# Substitutions in a nanobody against a bacterial Trm112 family protein

The target was a Trm112 family protein from bacteria: MGNQAPISEDLLNILRCPVGVHDKTKGDDPGRLRLVNNLWLVCDDSGYKYPIRDGIPVLLPEEGQKWKDVPESELPSVLPPESN

The starting nanobody, numbered sequentially along its chain, was: EVQLVESGGGVVQPGGSLRLSCAASGFTLSDYLMAWYRQAAGIERELIASINIYGSTYYVDSVKGRFTISRDNSENTMYLQMNSLRAEDTGLYYCARIDIIGGLRFYWGQGTLVTVSS

The two are predicted to dock like this:
Amino acid sequence: MGNQAPISEDLLNILRCPVGVHDKTKGDDPGRLRLVNNLWLVCDDSGYKYPIRDGIPVLLPEEGQKWKDVPESELPSVLPPESN
Amino acid sequence: EVQLVESGGGVVQPGGSLRLSCAASGFTLSDYLMAWYRQAAGIERELIASINIYGSTYYVDSVKGRFTISRDNSENTMYLQMNSLRAEDTGLYYCARIDIIGGLRFYWGQGTLVTVSS
Repeated sequence: MGNQAPISEDLLNILRCPVGVHDKTKGDDPGRLRLVNNLWLVCDDSGYKYPIRDGIPVLLPEEGQKWKDVPESELPSVLPPESN
Repeated sequence: EVQLVESGGGVVQPGGSLRLSCAASGFTLSDYLMAWYRQAAGIERELIASINIYGSTYYVDSVKGRFTISRDNSENTMYLQMNSLRAEDTGLYYCARIDIIGGLRFYWGQGTLVTVSS
């Protein structure tokens, strides 16, 4: 196959935001994630966003919190270096 | 050590039912994202259903309404109830533990064969 999304559609459909998943006011299956710009997983229920680094979704609450206040349209198109 | 042992496969007529089991050892099943995959001859394994640590379930469209994933935490066992089976459901069924934290990693069982034939 040629260029592919950084994670499979199947995996995208089964992953959930570790914060948004607990918000029962958002329906029966909260915490769903959308793939944005082939780099970001965005949770509309929490506002949290998670980068995908080398095919690995960084689904940690503290990572998502870093990007909560960054509008989806302003997410970097090139991932910044990881903090060590 | 992580072990997953599938059972319950067999030969069944179209329209029939089977219940698959996945006995887990070396970890607590309810602490992980768990899934059932299926592999027909000559094609890649495909996701069928999943259940996450929060109890949320997901099904691919081809099995929705016919298959039900569940778990019994007291027996550390996951199940797949398969109803209204069709010839295209024939394949080797695997349970999987999917780790995300620390890197994407899959742990697989050996598979259990389901054959749907008239």

All structures and binding outcomes here came from computation, not measurement.

1. With L33->P, the predicted affinity of the binder for the target fell sharply. In CDR1, L33 had rested against target I14, whereas the mutant could not be placed reliably. Proline may have removed that hydrophobic contact or distorted the backbone. The starting design remained the running best.

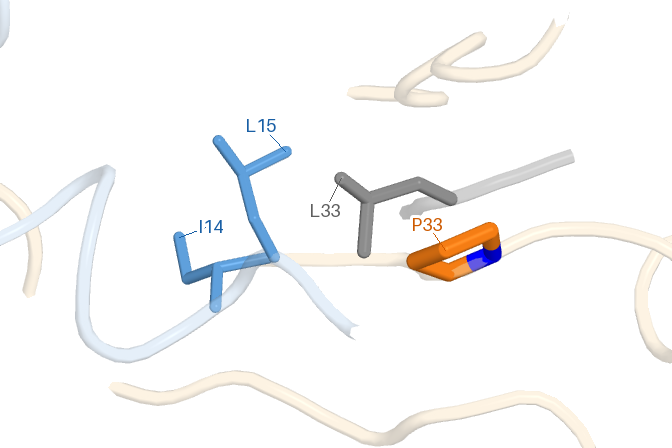
L33->P is shown with the old side chain in gray, the new one in orange, and target I14 and L15 in blue. Only one of the repeated predictions is pictured each time, with dashes for its possible hydrogen bonds; the text follows the consensus of the predictions, so the two can differ.

2. The computed outcome of S56->N/I100->V for target engagement was a loss. In CDR2, asparagine turned a marginal contact with target D29 into packing and a hydrogen bond, while in CDR3 valine still met target L15. These contacts did not explain the decline, and the pair was dropped.

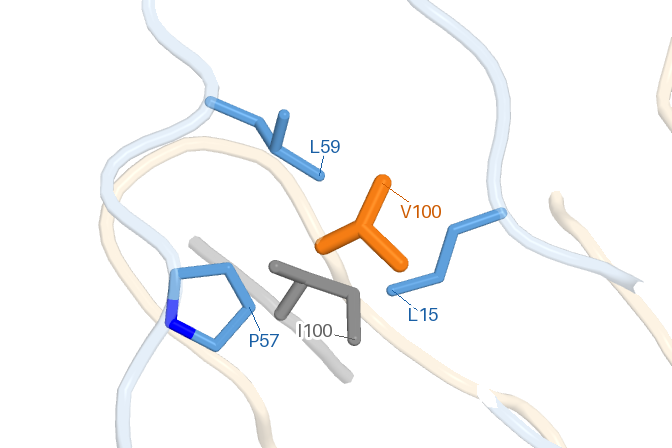
I100->V is shown with target L15, P57 and L59.

3. I101->V was expected to weaken the complex. This CDR3 isoleucine had grazed target L59 and L60, and valine, one carbon smaller, made no consistent contact. The extra hydrophobic reach probably mattered, and isoleucine stayed.

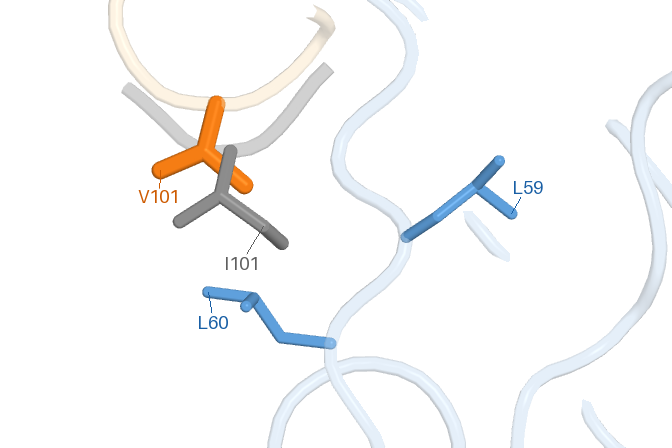
I101->V is shown with target L59 and L60.

4. With F106->Y, predicted affinity stayed about where it was. Neither aromatic ring at this CDR3 position engaged the target steadily, although framework L47 gained a contact with target I14. The running best was still the starting design.

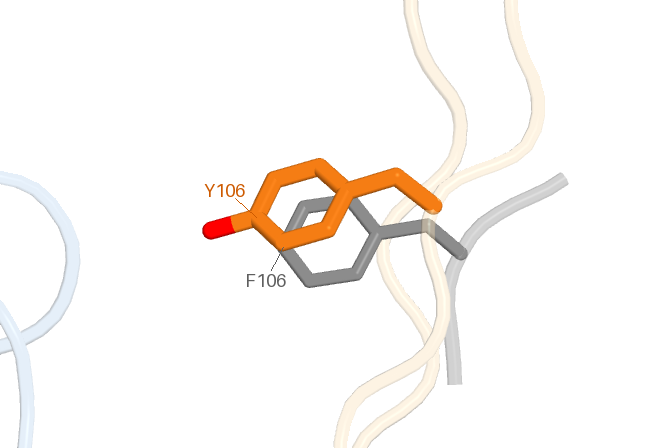
F106->Y is shown with no target residue near enough to draw.

5. The modelled outcome of Y58->K was a large loss. In CDR2, Y58 had hydrogen-bonded to target N13 and lain against both N13 and I14. The mutant had no dependable binding orientation and was discarded. A flexible, charged lysine presumably could not replace a flat ring with a polar tip.

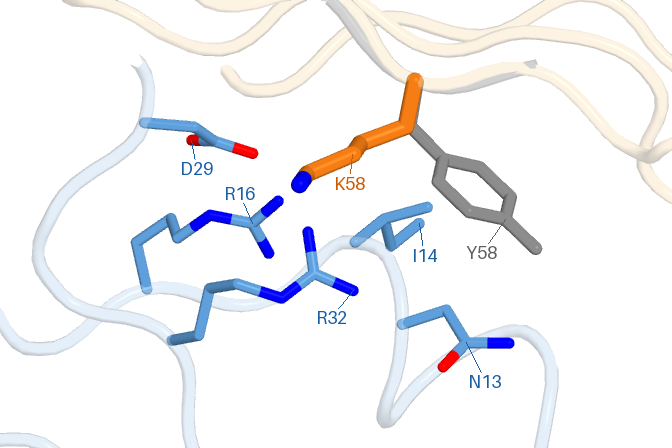
Y58->K is overlaid on the earlier pose with target N13, I14, R16, D29 and R32.

6. Y54->S/I100->V was expected to strengthen the complex, and became the running best. In CDR2, Y54 had leaned on target V21 and H22, whereas serine only skimmed V21, D28, D29 and P30. Binder V100 reached target L59 as well as L15. The nanobody shifted, bringing its L47 onto target I14, its I53 onto target V21, and its S56 into a hydrogen bond with the target D28 backbone. Removing the bulky ring may have allowed this reseating, but neither substitution was tested alone.

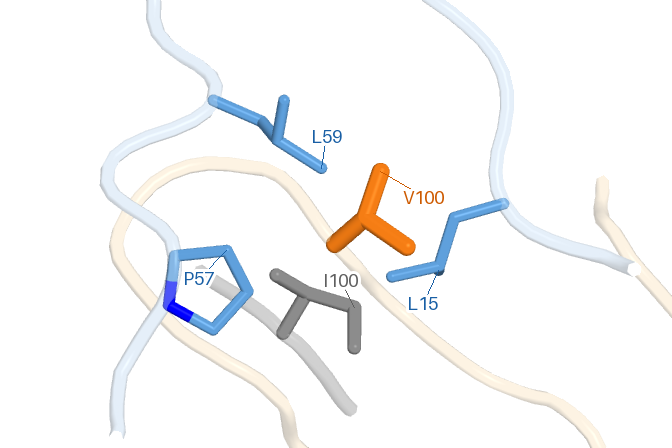
I100->V appears beside target L15, P57 and L59.

7. With S54->W, predicted affinity fell far below that of the running best. Tryptophan replaced serine's light contacts with packing against target V21, H22 and K24 and a hydrogen bond to the V21 backbone. Its bulk perhaps compromised the overall fit despite these local gains, and serine was retained.

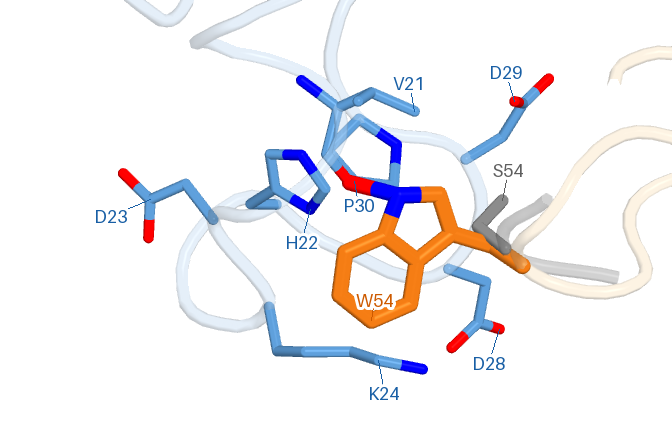
S54->W appears among target V21 to K24 and D28 to P30.

8. The computed outcome of N52->F was a large loss. This CDR2 asparagine had sat at the edge of contact with target R16 and D29, and the mutant yielded no trustworthy pose. A large nonpolar ring probably fitted poorly beside those charged residues. Asparagine stayed.

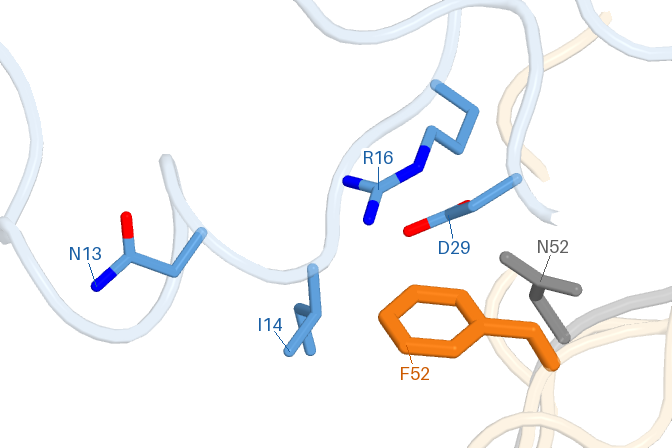
N52->F is shown with target N13, I14, R16 and D29.

9. S56->H/G103->L was expected to leave the complex about as strong as before. Histidine still touched target D29 but lacked serine's hydrogen bonds to D29 and the D28 backbone. In CDR3, L103 settled against target I56, which glycine had only brushed, and G102 gained a backbone hydrogen bond to target L59 as V100 lost its contact there. Gains and losses may have cancelled, and the pair was not kept.

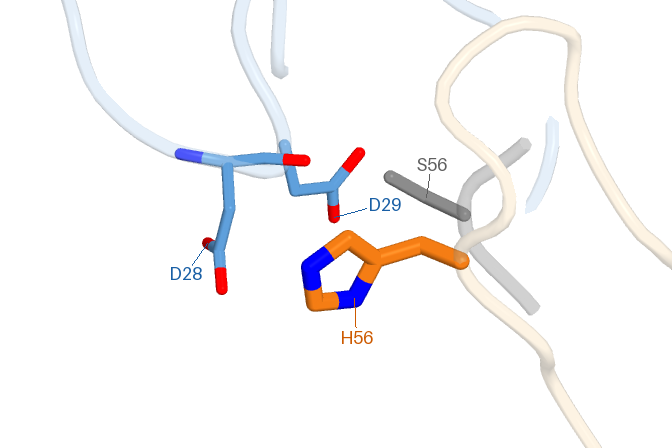
S56->H is shown with target D28 and D29.

10. With S50->L/S56->Y, predicted affinity fell steeply. These CDR2 serines had served different patches, S50 touching target I14 and S56 bonding to target D28 and D29. The mutant could not be positioned with confidence and was dropped. Crowding was a plausible cause, though either substitution could have been responsible.

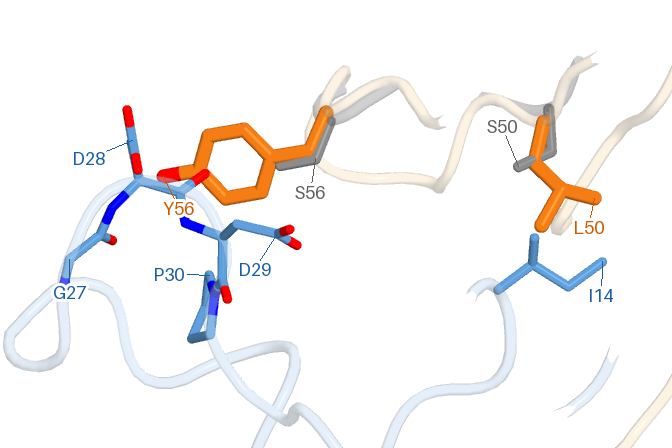
S50->L/S56->Y is overlaid on the earlier pose with target I14 and G27 to P30.

11. The modelled outcome of L33->E/S54->M was a loss. Glutamate kept leucine's contact with target I14, and methionine pressed on target V21 and K24, beyond serine's light touch. Charge against a hydrophobic side chain, renewed bulk at binder position 54, or both may have been costly. Neither was kept.

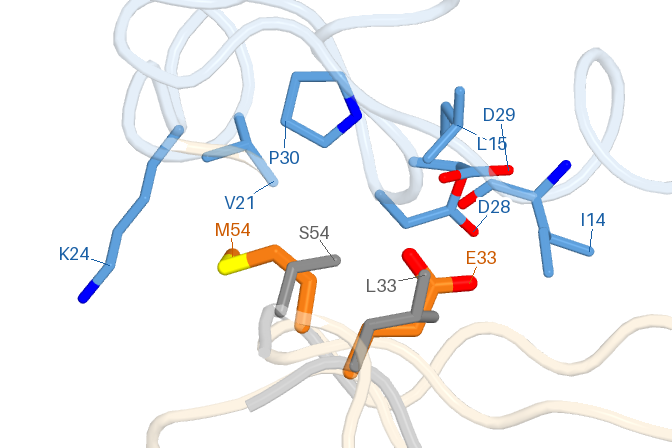
L33->E/S54->M appears with target residues including I14, V21 and K24.

12. L33->F/G102->S was expected to weaken the complex greatly. Binder L33 had contacted target I14, and G102 had lain close to target L59 and L60, but no reliable arrangement emerged for the mutant. The ring may have been too large, or CDR3 may have needed glycine's backbone freedom. The running best stood.

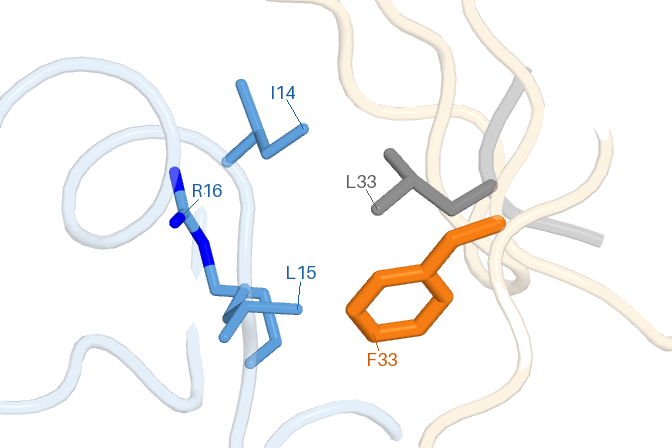
L33->F is shown with target I14, L15 and R16.

13. With S56->W, predicted affinity fell. Tryptophan preserved the packing and hydrogen bond with target D29 and added contact with R16, but lost serine's bond to the D28 backbone. A small polar side chain seemed better suited to this acidic loop, and serine stayed.

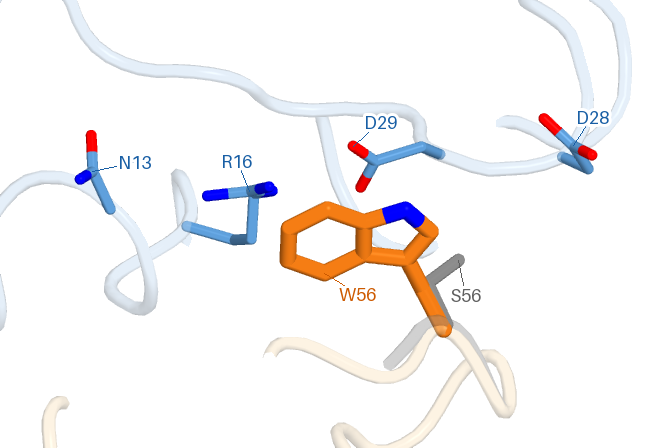
S56->W is shown with target N13, R16, D28 and D29.

14. The computed outcome of F106->Y was an improvement, giving a new running best. Both rings merely grazed target L11. Elsewhere, binder G102 gained a backbone-to-backbone hydrogen bond with target L59, while V100 lost its packing there. The benefit may have been indirect, although the same exchange accompanied no gain in mutant 9. This substitution had been neutral in mutant 4, so its effect apparently depended on the surrounding sequence.

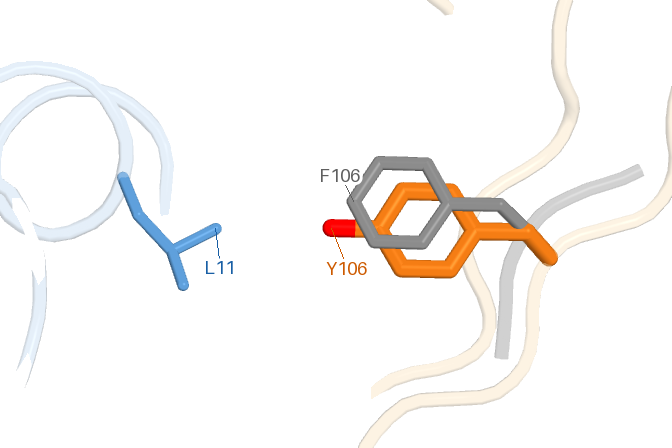
F106->Y is shown with target L11.

15. S54->R/S56->D was expected to weaken the complex severely. Both serines had faced target D28 and D29, with S56 supplying hydrogen bonds, and the mutant found no convincing pose. Aspartate may have been repelled by this acidic loop, and arginine may have been too bulky despite its complementary charge. Both serines were retained.

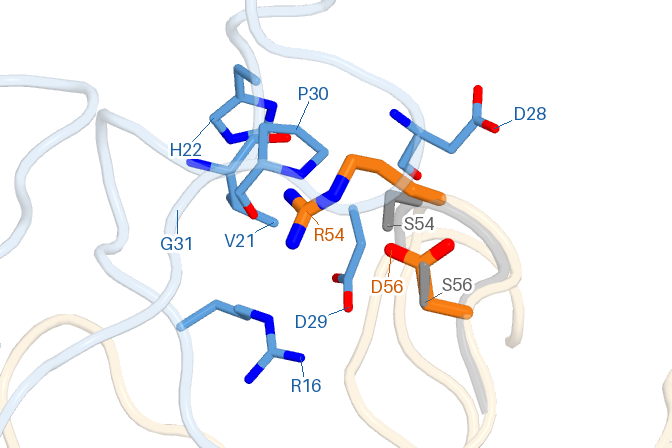
S54->R/S56->D is overlaid on the earlier pose with target residues including V21, D28, D29 and P30.

16. With I53->E/V100->Y, predicted affinity rose, and the mutant became the running best. In CDR2, glutamate only brushed target V21 and H22, giving up isoleucine's firmer contact with V21. Tyrosine spanned target L15 and L59, where valine had by then reached only L15, so fuller coverage of these leucines plausibly helped. Binder S54 also gained contact with target P30, while Y58 lost a hydrogen bond to target D10 and L104 loosened from target L11 and P57.

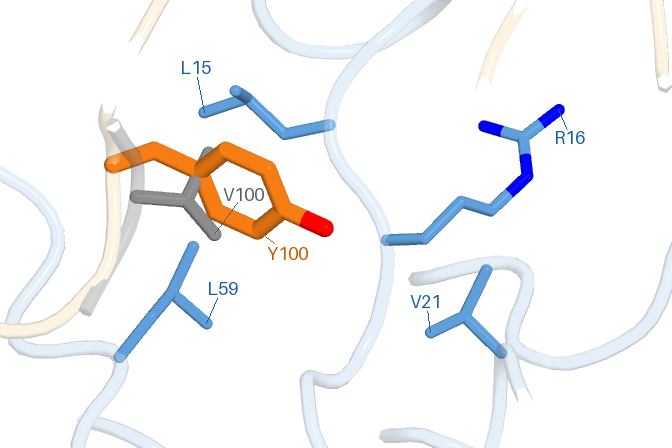
V100->Y is shown with target L15, R16, V21 and L59.

17. The modelled outcome of L104->H was a loss. This CDR3 leucine had lightly touched target L11, L15, I56 and P57, and histidine kept all but L15. Although binder Y58 regained its hydrogen bond to target D10, the more polar histidine probably suited the nonpolar surroundings less well. Leucine stayed.

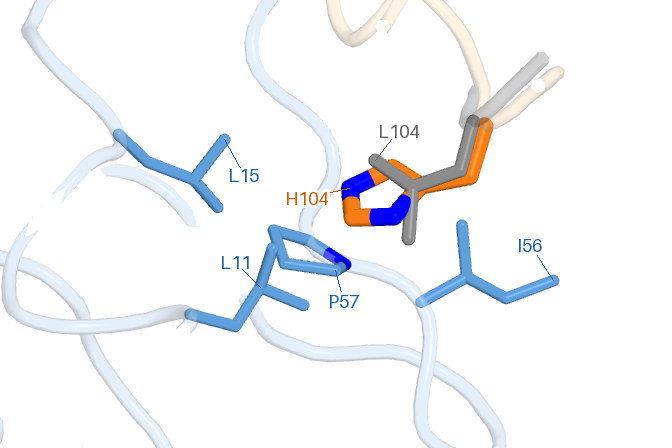
L104->H is shown with target L11, L15, I56 and P57.

18. E53->I was expected to leave the strength of the complex essentially unchanged. Isoleucine restored close contact with target V21, and binder Y100 gained a hydrogen bond to the target R16 backbone. Because this reversal made little difference, V100->Y was the likely source of the gain in mutant 16. The running best kept E53.

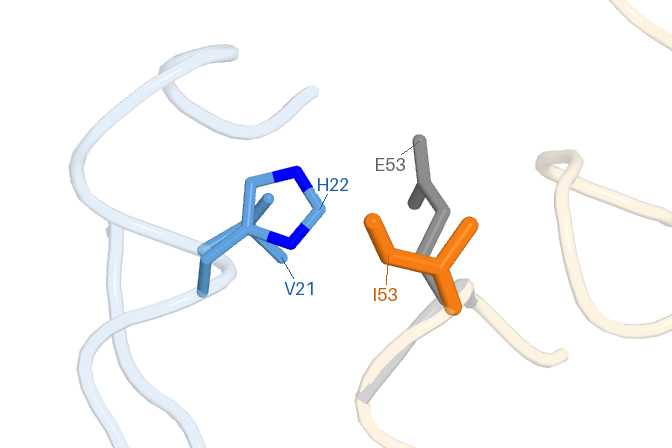
E53->I is shown with target V21 and H22.

The best design overall was mutant 16, which differed from the start by I53->E/Y54->S/I100->Y/F106->Y. It was predicted to bind far better than the starting nanobody, with a confidently modelled interface.

Its sequence was: EVQLVESGGGVVQPGGSLRLSCAASGFTLSDYLMAWYRQAAGIERELIASINESGSTYYVDSVKGRFTISRDNSENTMYLQMNSLRAEDTGLYYCARIDYIGGLRYYWGQGTLVTVSS

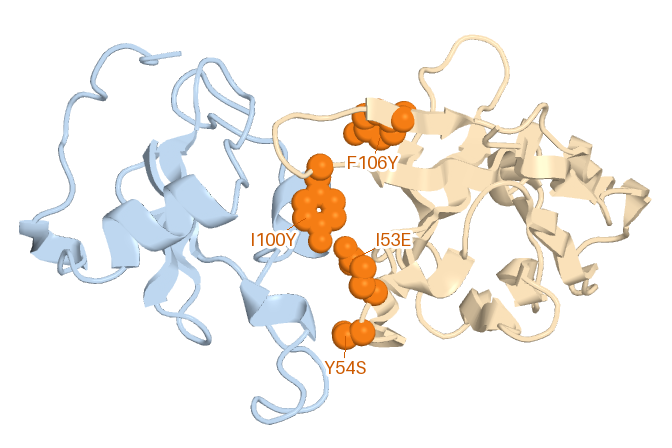
The final complex is shown with the target in pale blue, the binder in pale orange, and side chains that differ from the start as orange spheres.

The predictions favored a binder that engaged three parts of the target. Against the helix bearing target D10, N13 and I14, they favored leucines at binder positions 33 and 47, a small serine at 50, and a tyrosine at 58 that both packed and hydrogen-bonded. Near the target loop from D28 to P30, they favored compact, neutral, polar binder residues: N52, S54 and the hydrogen-bonding S56. Over the target's hydrophobic surface, they favored an aromatic Y100 across target L15 and L59, I101 against target P18, G102 bonded to the target L59 backbone, and a nonpolar L104. Binder Y106 helped only in the later background, and position 53 accepted either isoleucine or glutamate.

The predictions argued against proline at binder position 33, lysine at 58, large rings at 52, 54 or 56, a shorter side chain at 101 and histidine at 104. Charge or extra bulk at 33, bulk at 50, and charge at 54 or 56 also looked unfavorable, though these were tested only in pairs. Added contacts at one residue did not guarantee a better predicted complex, and beside this target's acidic loop, small side chains were the safer choice.